# Changing a nanobody against a Kribbella DUF2199 protein

The target was a DUF2199 domain-containing protein from Kribbella: MPDHTCPTCGGTLDAHHRNVRFTLPDPVLDLPDQERSPDVWMSHDTPVESVMMQVKDVGCFIRVLLPIHLEDGDKLTYGVWLGVPDEKLHEAFAVWWGDPDVYRNLRLDGLLANTIQPWGLLGTPVIATVLDPDQTPYCTESPDHLMTRILHDTWPHDEAAAHLPDR

The starting binder was this nanobody, numbered sequentially like the target: QVQLQESGGGLVQAGGSLRLSCAASGSIGSNYVMGWYRQAPGKEREQVAGIDSSGFTSYADSVKGRFTISRDNDTVYLQMNSLKPEDTAVYYCAAVRIRSDRGSGGLSYWGQGTQVTVSS

The two are predicted to dock like this:
């Protein structure tokens, strides 16, 4: 499909610019890779394909989708990590790949575990819920005022595009 | 295509133990969560325990500390200790495909179920 061209900056938006998937939770970035197996559990063979992660002495994390609504009617979706209690990770593991009617009821209260430019947002409380049982849960609510604006307002395309993460 | 066969159900007195087994008719591989579900008469089916290929487990709150799930390749076991009358149900083995967040549909395989009856 042809790329969508931004009328403000002249740049292109394609599938990988509109869907940004964080590889690791920020708290995990300093860990040595050679110790990964005994101290790290992931739901898949690689972090980028994983939706759940348990890291000894660091925390438990579940991937959720953060939607950023852009002024030109497009959407930028960040696949971010949400820090959760251990019991919530095990609850999610129990229902994630099972009956869609059970998965649909999953509700995740947690803390954003990635820094999202330009806003920052690391450590921000977020509630994620299942909007589509064939998709990862979406961030839908937050007690934080800035996050609430991000979830519901429209943002300038050039501001969001200027801060896309490397990986 | 994989088929699952449960065994080990039966009648047991409260406080007793049972061990359920579930054998797959083919190789499931590493991209599935295997587990046990149960359904009592007039109730919704509920997840009891699950285990992935790396040994990561989950348990329903009602069975924690009493039930232990384990896996040997494509065979899954449920050791059920300190059984209570409320554990009475049909127990189903299931294998559920691990899905990515990019809309991969789940595939699941289910056994026929085995009756567990706990008398008081």

All structures and effects on binding came from computer predictions, and none was measured.

## Gly50 to Phe

Carrying Phe in place of Gly50, the binder was predicted to bind more strongly than the starting design. This CDR2 position faced a target helix, where glycine only grazed Phe93. The new ring also made only light contact, with the target's Phe93 and Ala94.

The gain may have come from elsewhere. The binder's Ser58 and Arg102 formed hydrogen bonds to the target backbone at His90 and Trp96, respectively, although its Asp101 stopped packing on the target's Arg21. This mutant became the parent for the next change.

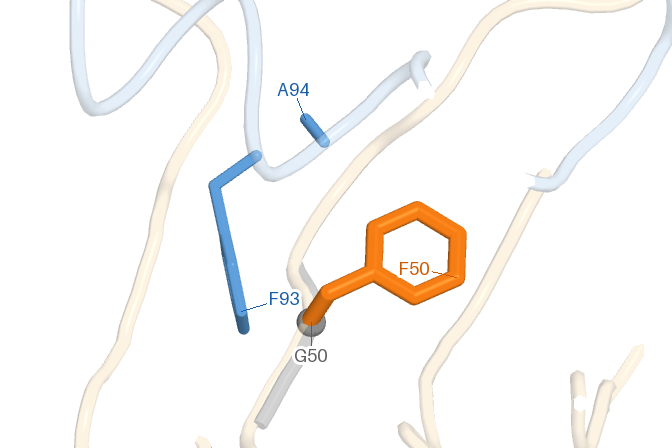
Gly50 to Phe beside the target's Phe93 and Ala94, with the old side chain gray, the new one orange and target residues blue. Only one of the repeated predictions is pictured each time, with dashes for its possible hydrogen bonds; some don't hold up in repeat predictions, and the text doesn't count them.

## Ile98 to Met

Changing Ile98 to Met in CDR3 was likely a wash for binding. Isoleucine packed against the target's His44 and Trp97, while methionine kept only Trp97. One greasy side chain apparently stood in for another, and the parent kept Ile98.

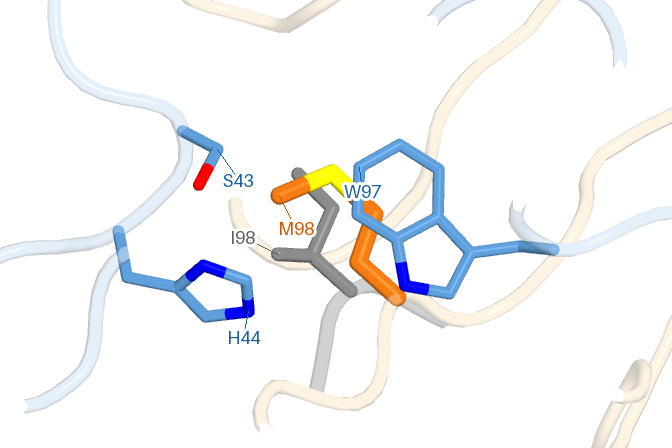
Ile98 to Met with the target's Ser43, His44 and Trp97.

## Ser104 to His

Our model estimated that Ser104 to His, also in CDR3, left binding about the same. Serine brushed the target's Asp134. Histidine instead hydrogen-bonded to the backbone of the target's Gly98 and lay against its Pro100. These contacts brought no evident benefit, and the change was dropped.

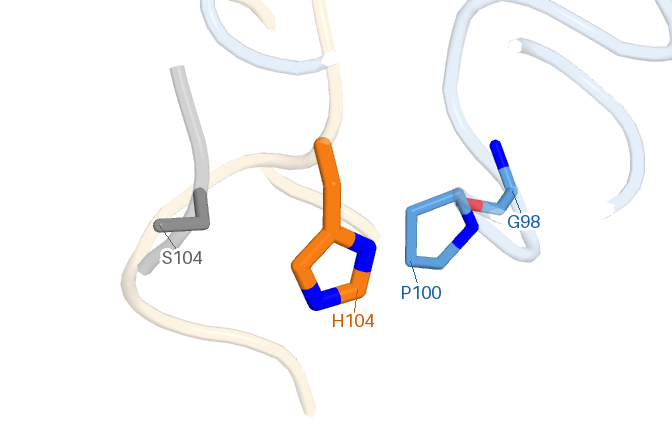
Ser104 to His near the target's Gly98 and Pro100, with the old binder laid onto the new pose.

## Ile98 to Tyr

In predicted binding, Ile98 to Tyr made the binder far inferior to the parent. Isoleucine had rested against the target's His44 and Trp97, but the mutant could not be placed reliably. A broad, rigid ring may fit poorly where aliphatic side chains were accepted. Ile98 stayed.

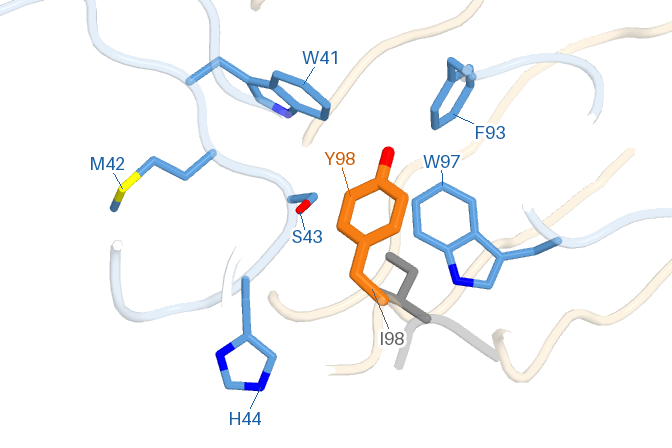
Ile98 to Tyr among the target's Trp41, Met42, Ser43, His44, Phe93 and Trp97.

## Ser54 to Asp

Ser54 to Asp made modelled binding much weaker. This CDR2 serine lay at the edge of Trp41, on a target strand. The mutant gave no trustworthy pose, so the cause is uncertain, but partly burying a negative charge beside that ring could be costly. The parent kept serine.

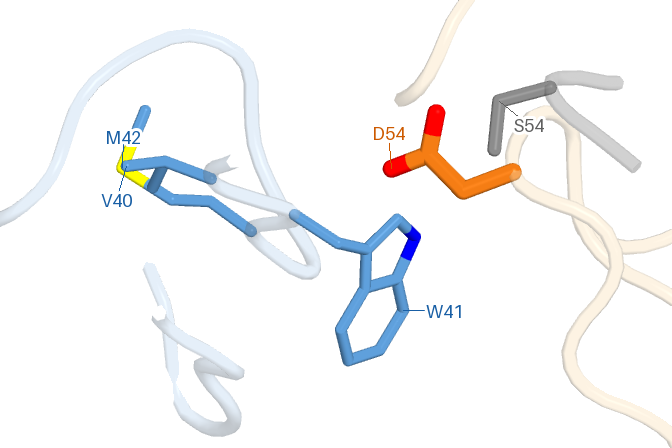
Ser54 to Asp next to the target's Val40, Trp41 and Met42.

## Gly103 to Arg

With the parent as the baseline, Gly103 to Arg in CDR3 kept predicted affinity roughly level. Glycine made a backbone-to-backbone hydrogen bond with the target's Asp134. Arginine only skimmed that residue and formed no salt bridge despite the opposite charges. It was not adopted.

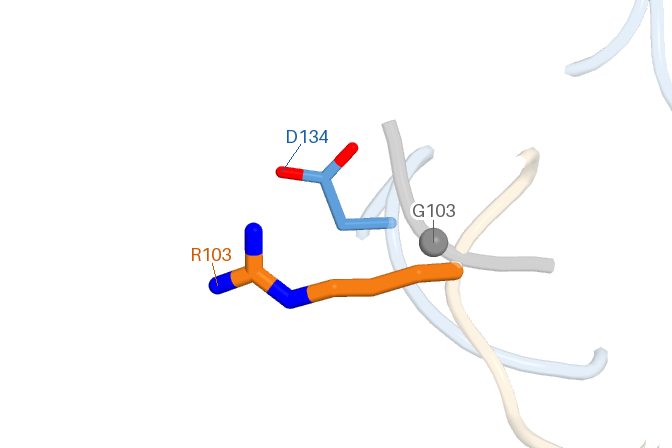
Gly103 to Arg beside the target's Asp134.

## Phe50 to Arg

Carrying Arg in place of Phe50, the binder was expected to bind far more strongly than the parent. Where phenylalanine had made glancing contact, arginine packed on the target's Phe93 and Ala94 and hydrogen-bonded to the backbone of both, and of Trp96.

The helix ends here, and helix ends leave carbonyl oxygens exposed. Arginine's long reach and positively charged hydrogen-bond donors probably suited them in a way that neither glycine nor phenylalanine could. CDR3 also adjusted: the binder's Gly103 gained a backbone hydrogen bond with the target's Trp97, while its Arg102 lost the bond to Trp96. This mutant became the parent.

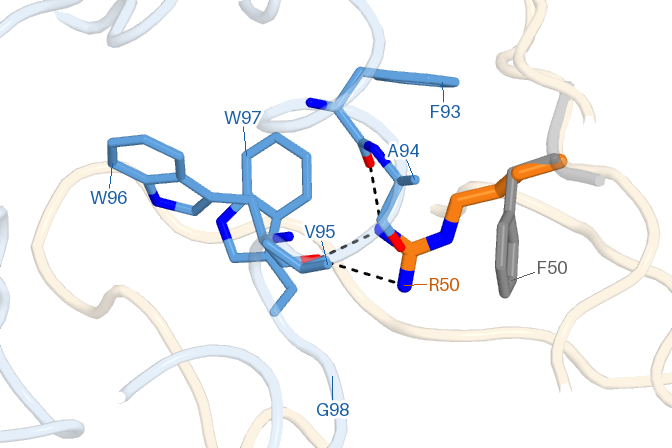
Phe50 to Arg along the target stretch from Phe93 to Gly98.

## Gly103 to Pro

Gly103 to Pro was likely an improvement in binding. Proline kept glycine's backbone hydrogen bond with the target's Trp97 and added packing against the target's Trp96, Tyr103, Asp134 and Gln135. Next door, the binder's Ser104 left the target's Pro100 and hydrogen-bonded to Asp134.

The compact ring seems to have filled a hollow, and it may also have stiffened CDR3 in a useful shape. Pro103 was carried forward.

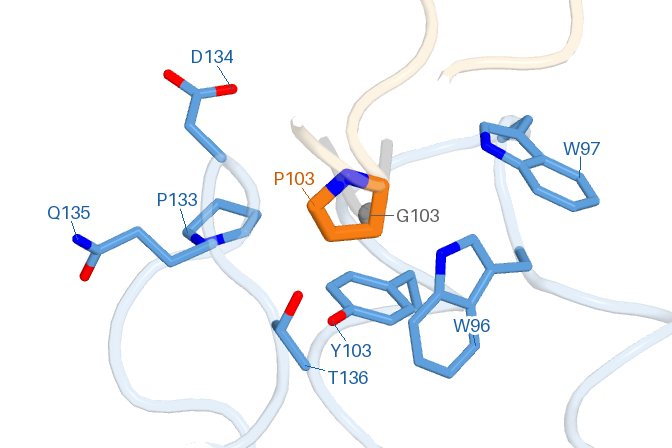
Gly103 to Pro among the target's Trp96, Trp97, Tyr103 and Pro133 to Thr136.

## Thr57 to Asp

Our model estimated that Thr57 to Asp, in CDR2, made little difference to binding. Both side chains only grazed the target's His90 and Phe93, which suggests a peripheral position with room for a charge. Thr57 stayed.

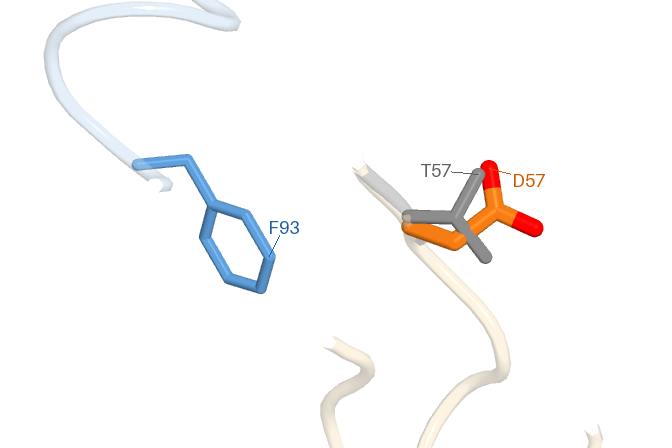
Thr57 to Asp near the target's Phe93.

## Ser104 to Pro

Ser104 to Pro presumably left the binder far inferior to the parent at binding the target. Proline traded serine's hydrogen bond to the target's Asp134 for packing on Trp96, Trp97 and Gly98. Meanwhile the binder's Arg50 lost its hydrogen bond to Trp96, and its Pro103 lost the one with Trp97.

The binder's Asp101 gained a salt bridge to the target's Arg21 and a hydrogen bond to Thr136, evidently without compensating. Consecutive prolines may have forced the loop out of shape. The change was discarded.

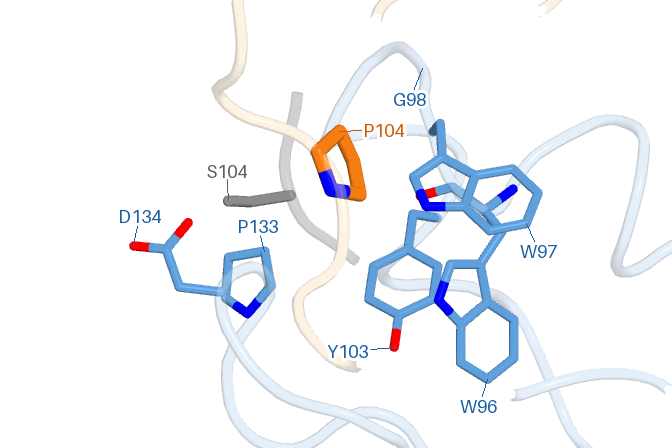
Ser104 to Pro with the target's Trp96, Trp97, Gly98, Tyr103, Pro133 and Asp134.

## Arg99 to Asn

Arg99 to Asn made predicted binding no different to speak of. This CDR3 residue hydrogen-bonded to the target's Trp97 through its own backbone, which asparagine did too. The side chain seemed to matter little, and the parent kept Arg99.

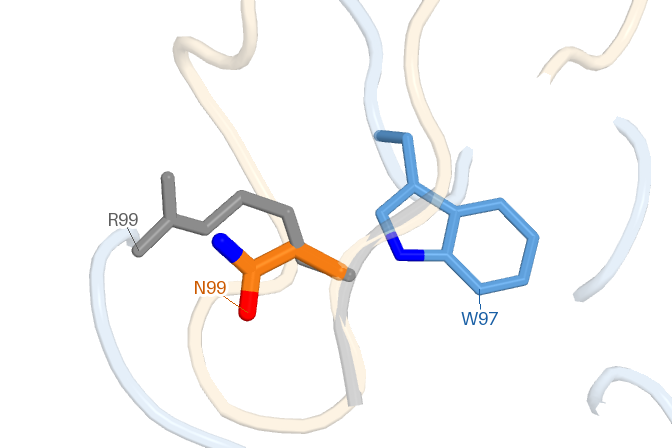
Arg99 to Asn beside the target's Trp97.

## Pro103 to Leu

Relative to the parent, Pro103 to Leu sharply lowered predicted affinity. Proline had nestled among the target's Trp96, Tyr103, Asp134 and Gln135, whereas the leucine mutant had no dependable placement.

Size alone is an incomplete explanation, since arginine was tolerated here in an earlier parent. Leucine's branched shape may have fitted badly, and it lacked proline's restraint on the backbone. Pro103 stayed.

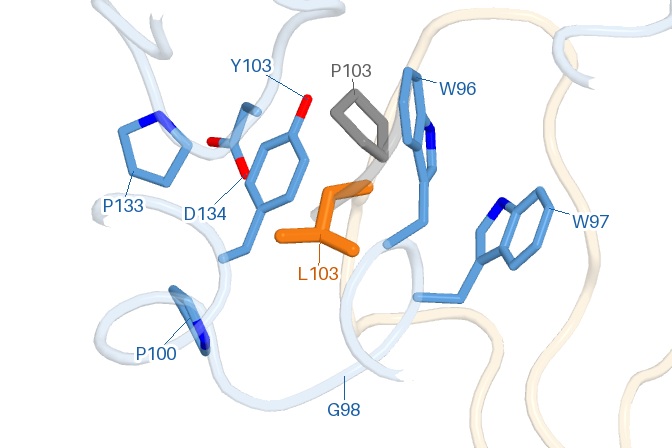
Pro103 to Leu amid the target's Trp96, Trp97, Gly98, Pro100, Tyr103, Pro133 and Asp134.

## Ser104 to Tyr

Carrying Tyr in place of Ser104, the binder probably bound about as well as the parent. Tyrosine gave up the hydrogen bond to the target's Asp134 and leaned on the target's Pro100. That bond therefore looked replaceable, supporting the idea that proline's trouble here lay in the backbone. Ser104 was retained.

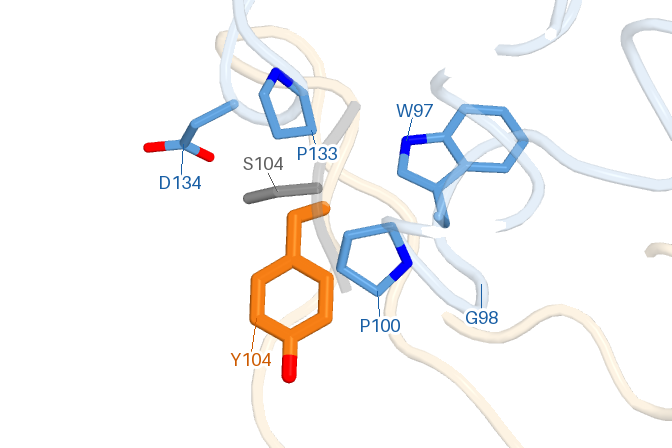
Ser104 to Tyr near the target's Trp97, Gly98, Pro100, Pro133 and Asp134.

## Thr57 to Gln

Thr57 to Gln was likely neutral for binding. Like threonine and aspartate, glutamine stayed on the fringe of the target's His90 and Phe93. Nearby, the binder's Phe56 gained contact with the target's Gln54 and its Ser58 lost contact with Ala94. The parent was unchanged.

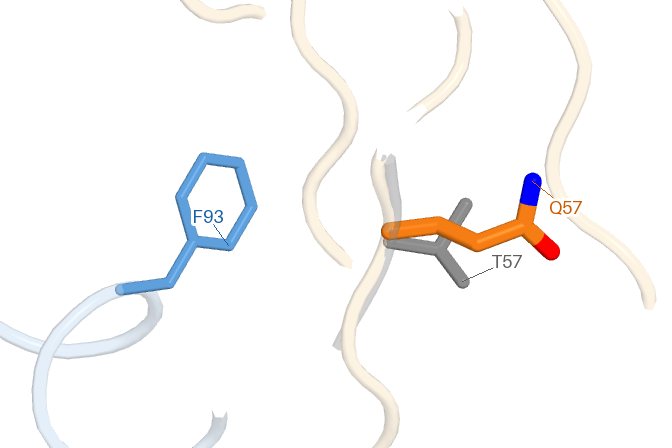
Thr57 to Gln near the target's Phe93.

## Arg102 to Lys

Our model estimated that Arg102 to Lys, in CDR3, hardly altered binding. Arginine brushed the target's Trp97 and Asp134. Lysine packed on Asp134, but the binder's Ser104 lost its hydrogen bond to that residue. Either positive side chain seemed acceptable, and Arg102 stayed.

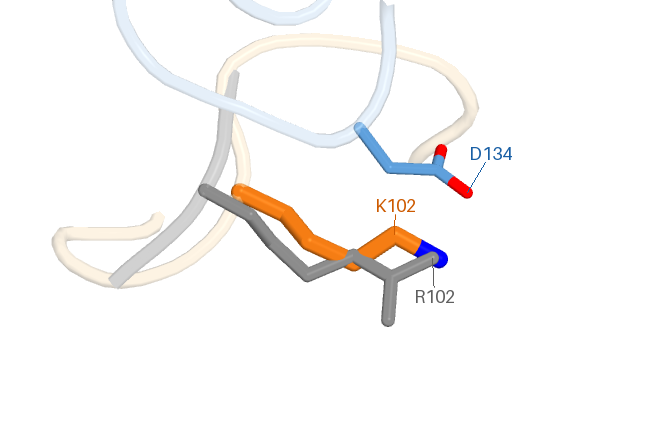
Arg102 to Lys beside the target's Asp134.

## Ile98 to Met, with Arg50 and Pro103 present

In predicted binding, Ile98 to Met made the binder superior to the parent. Isoleucine now packed only on the target's Trp97. Methionine kept that contact and added a hydrogen bond from its own backbone to the target's His44.

The same change had been neutral earlier. With Arg50 and Pro103 in place, a flexible, unbranched side chain may have let the loop settle against His44, so a neutral change can merit another try once its surroundings shift. This mutant became the parent.

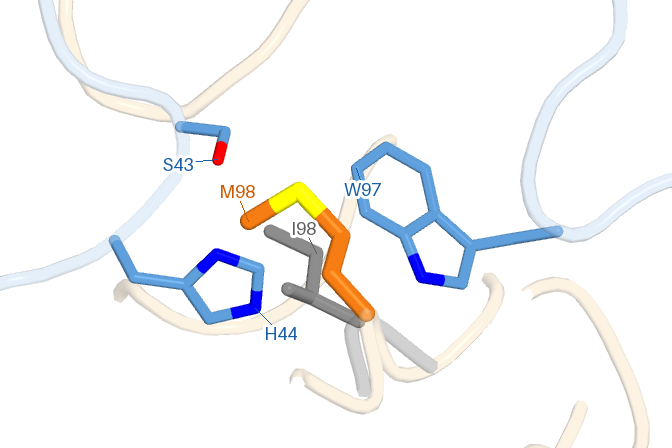
Ile98 to Met with the target's Ser43, His44 and Trp97.

## Phe56 to Ile

Phe56 to Ile, in CDR2, made computed binding far weaker. The phenyl ring had bridged the target's strand residues Trp41 and Gln54 and its helix residues Leu89, His90 and Phe93. Isoleucine reached only Trp41 and Phe93, and the binder's Arg102 also stopped packing on the target's Asp134. The pocket apparently needed a broad, flat ring as well as hydrophobicity. Phe56 stayed.

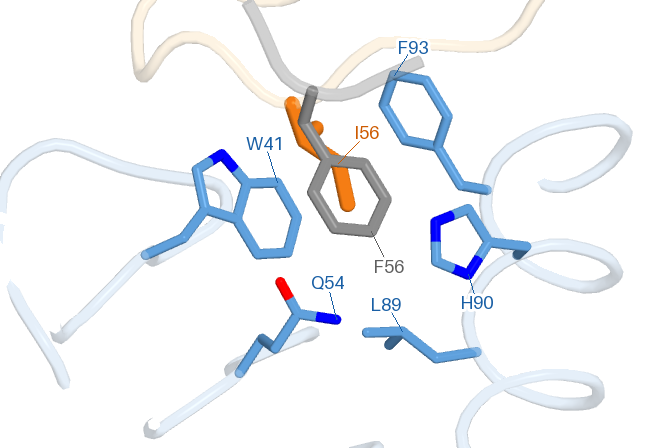
Phe56 to Ile among the target's Trp41, Gln54, Leu89, His90 and Phe93.

## Phe56 to Tyr

Against the parent's baseline, Phe56 to Tyr lowered predicted affinity. Tyrosine preserved packing on the target's Trp41, Leu89, His90 and Phe93 and added a hydrogen bond to His90, but lost Gln54. Keeping the ring probably made this milder than isoleucine, while the hydroxyl may have cost more to accommodate than its bond repaid. The parent kept Phe56.

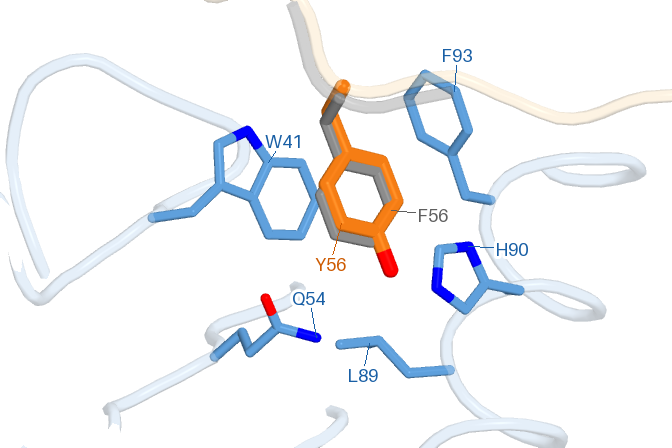
Phe56 to Tyr among the target's Trp41, Gln54, Leu89, His90 and Phe93.

## The final design

The best design carried Gly50 to Arg, Ile98 to Met and Gly103 to Pro. It was predicted to bind far better than the start, with a confidently modelled interface.

Its sequence was: QVQLQESGGGLVQAGGSLRLSCAASGSIGSNYVMGWYRQAPGKEREQVARIDSSGFTSYADSVKGRFTISRDNDTVYLQMNSLKPEDTAVYYCAAVRMRSDRPSGGLSYWGQGTQVTVSS

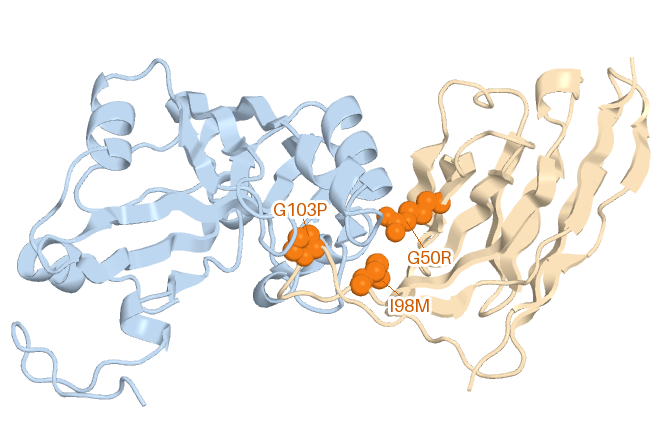
The final complex, with the target pale blue, the binder pale orange and side chains that differ from the start as orange spheres.

## What this target wants from a binder

The predictions favored a binder that gripped the target's aromatic surface around Trp41, Phe93, Trp96 and Trp97 while hydrogen-bonding to the exposed backbone there.

In CDR2, they favored arginine at 50, which in the final design bonded to the target backbone at Phe93, Ala94, Trp96 and Trp97. Position 56 did best with phenylalanine spanning strand and helix. The binder's Asp52 and small, neutral Ser54 both hydrogen-bonded to the target's Trp41, though Asp52 was never varied.

In CDR3, they favored proline at 103, tucked against the target's Trp96 and Tyr103, and an aliphatic side chain on Trp97 at 98, with methionine preferred once Arg50 and Pro103 were present. Binder positions 57, 99 and 102 tolerated the changes tried, and 104 accepted histidine or tyrosine.

The predictions argued against aspartate at 54, isoleucine or tyrosine at 56, tyrosine at 98, leucine at 103 and proline at 104 directly after Pro103.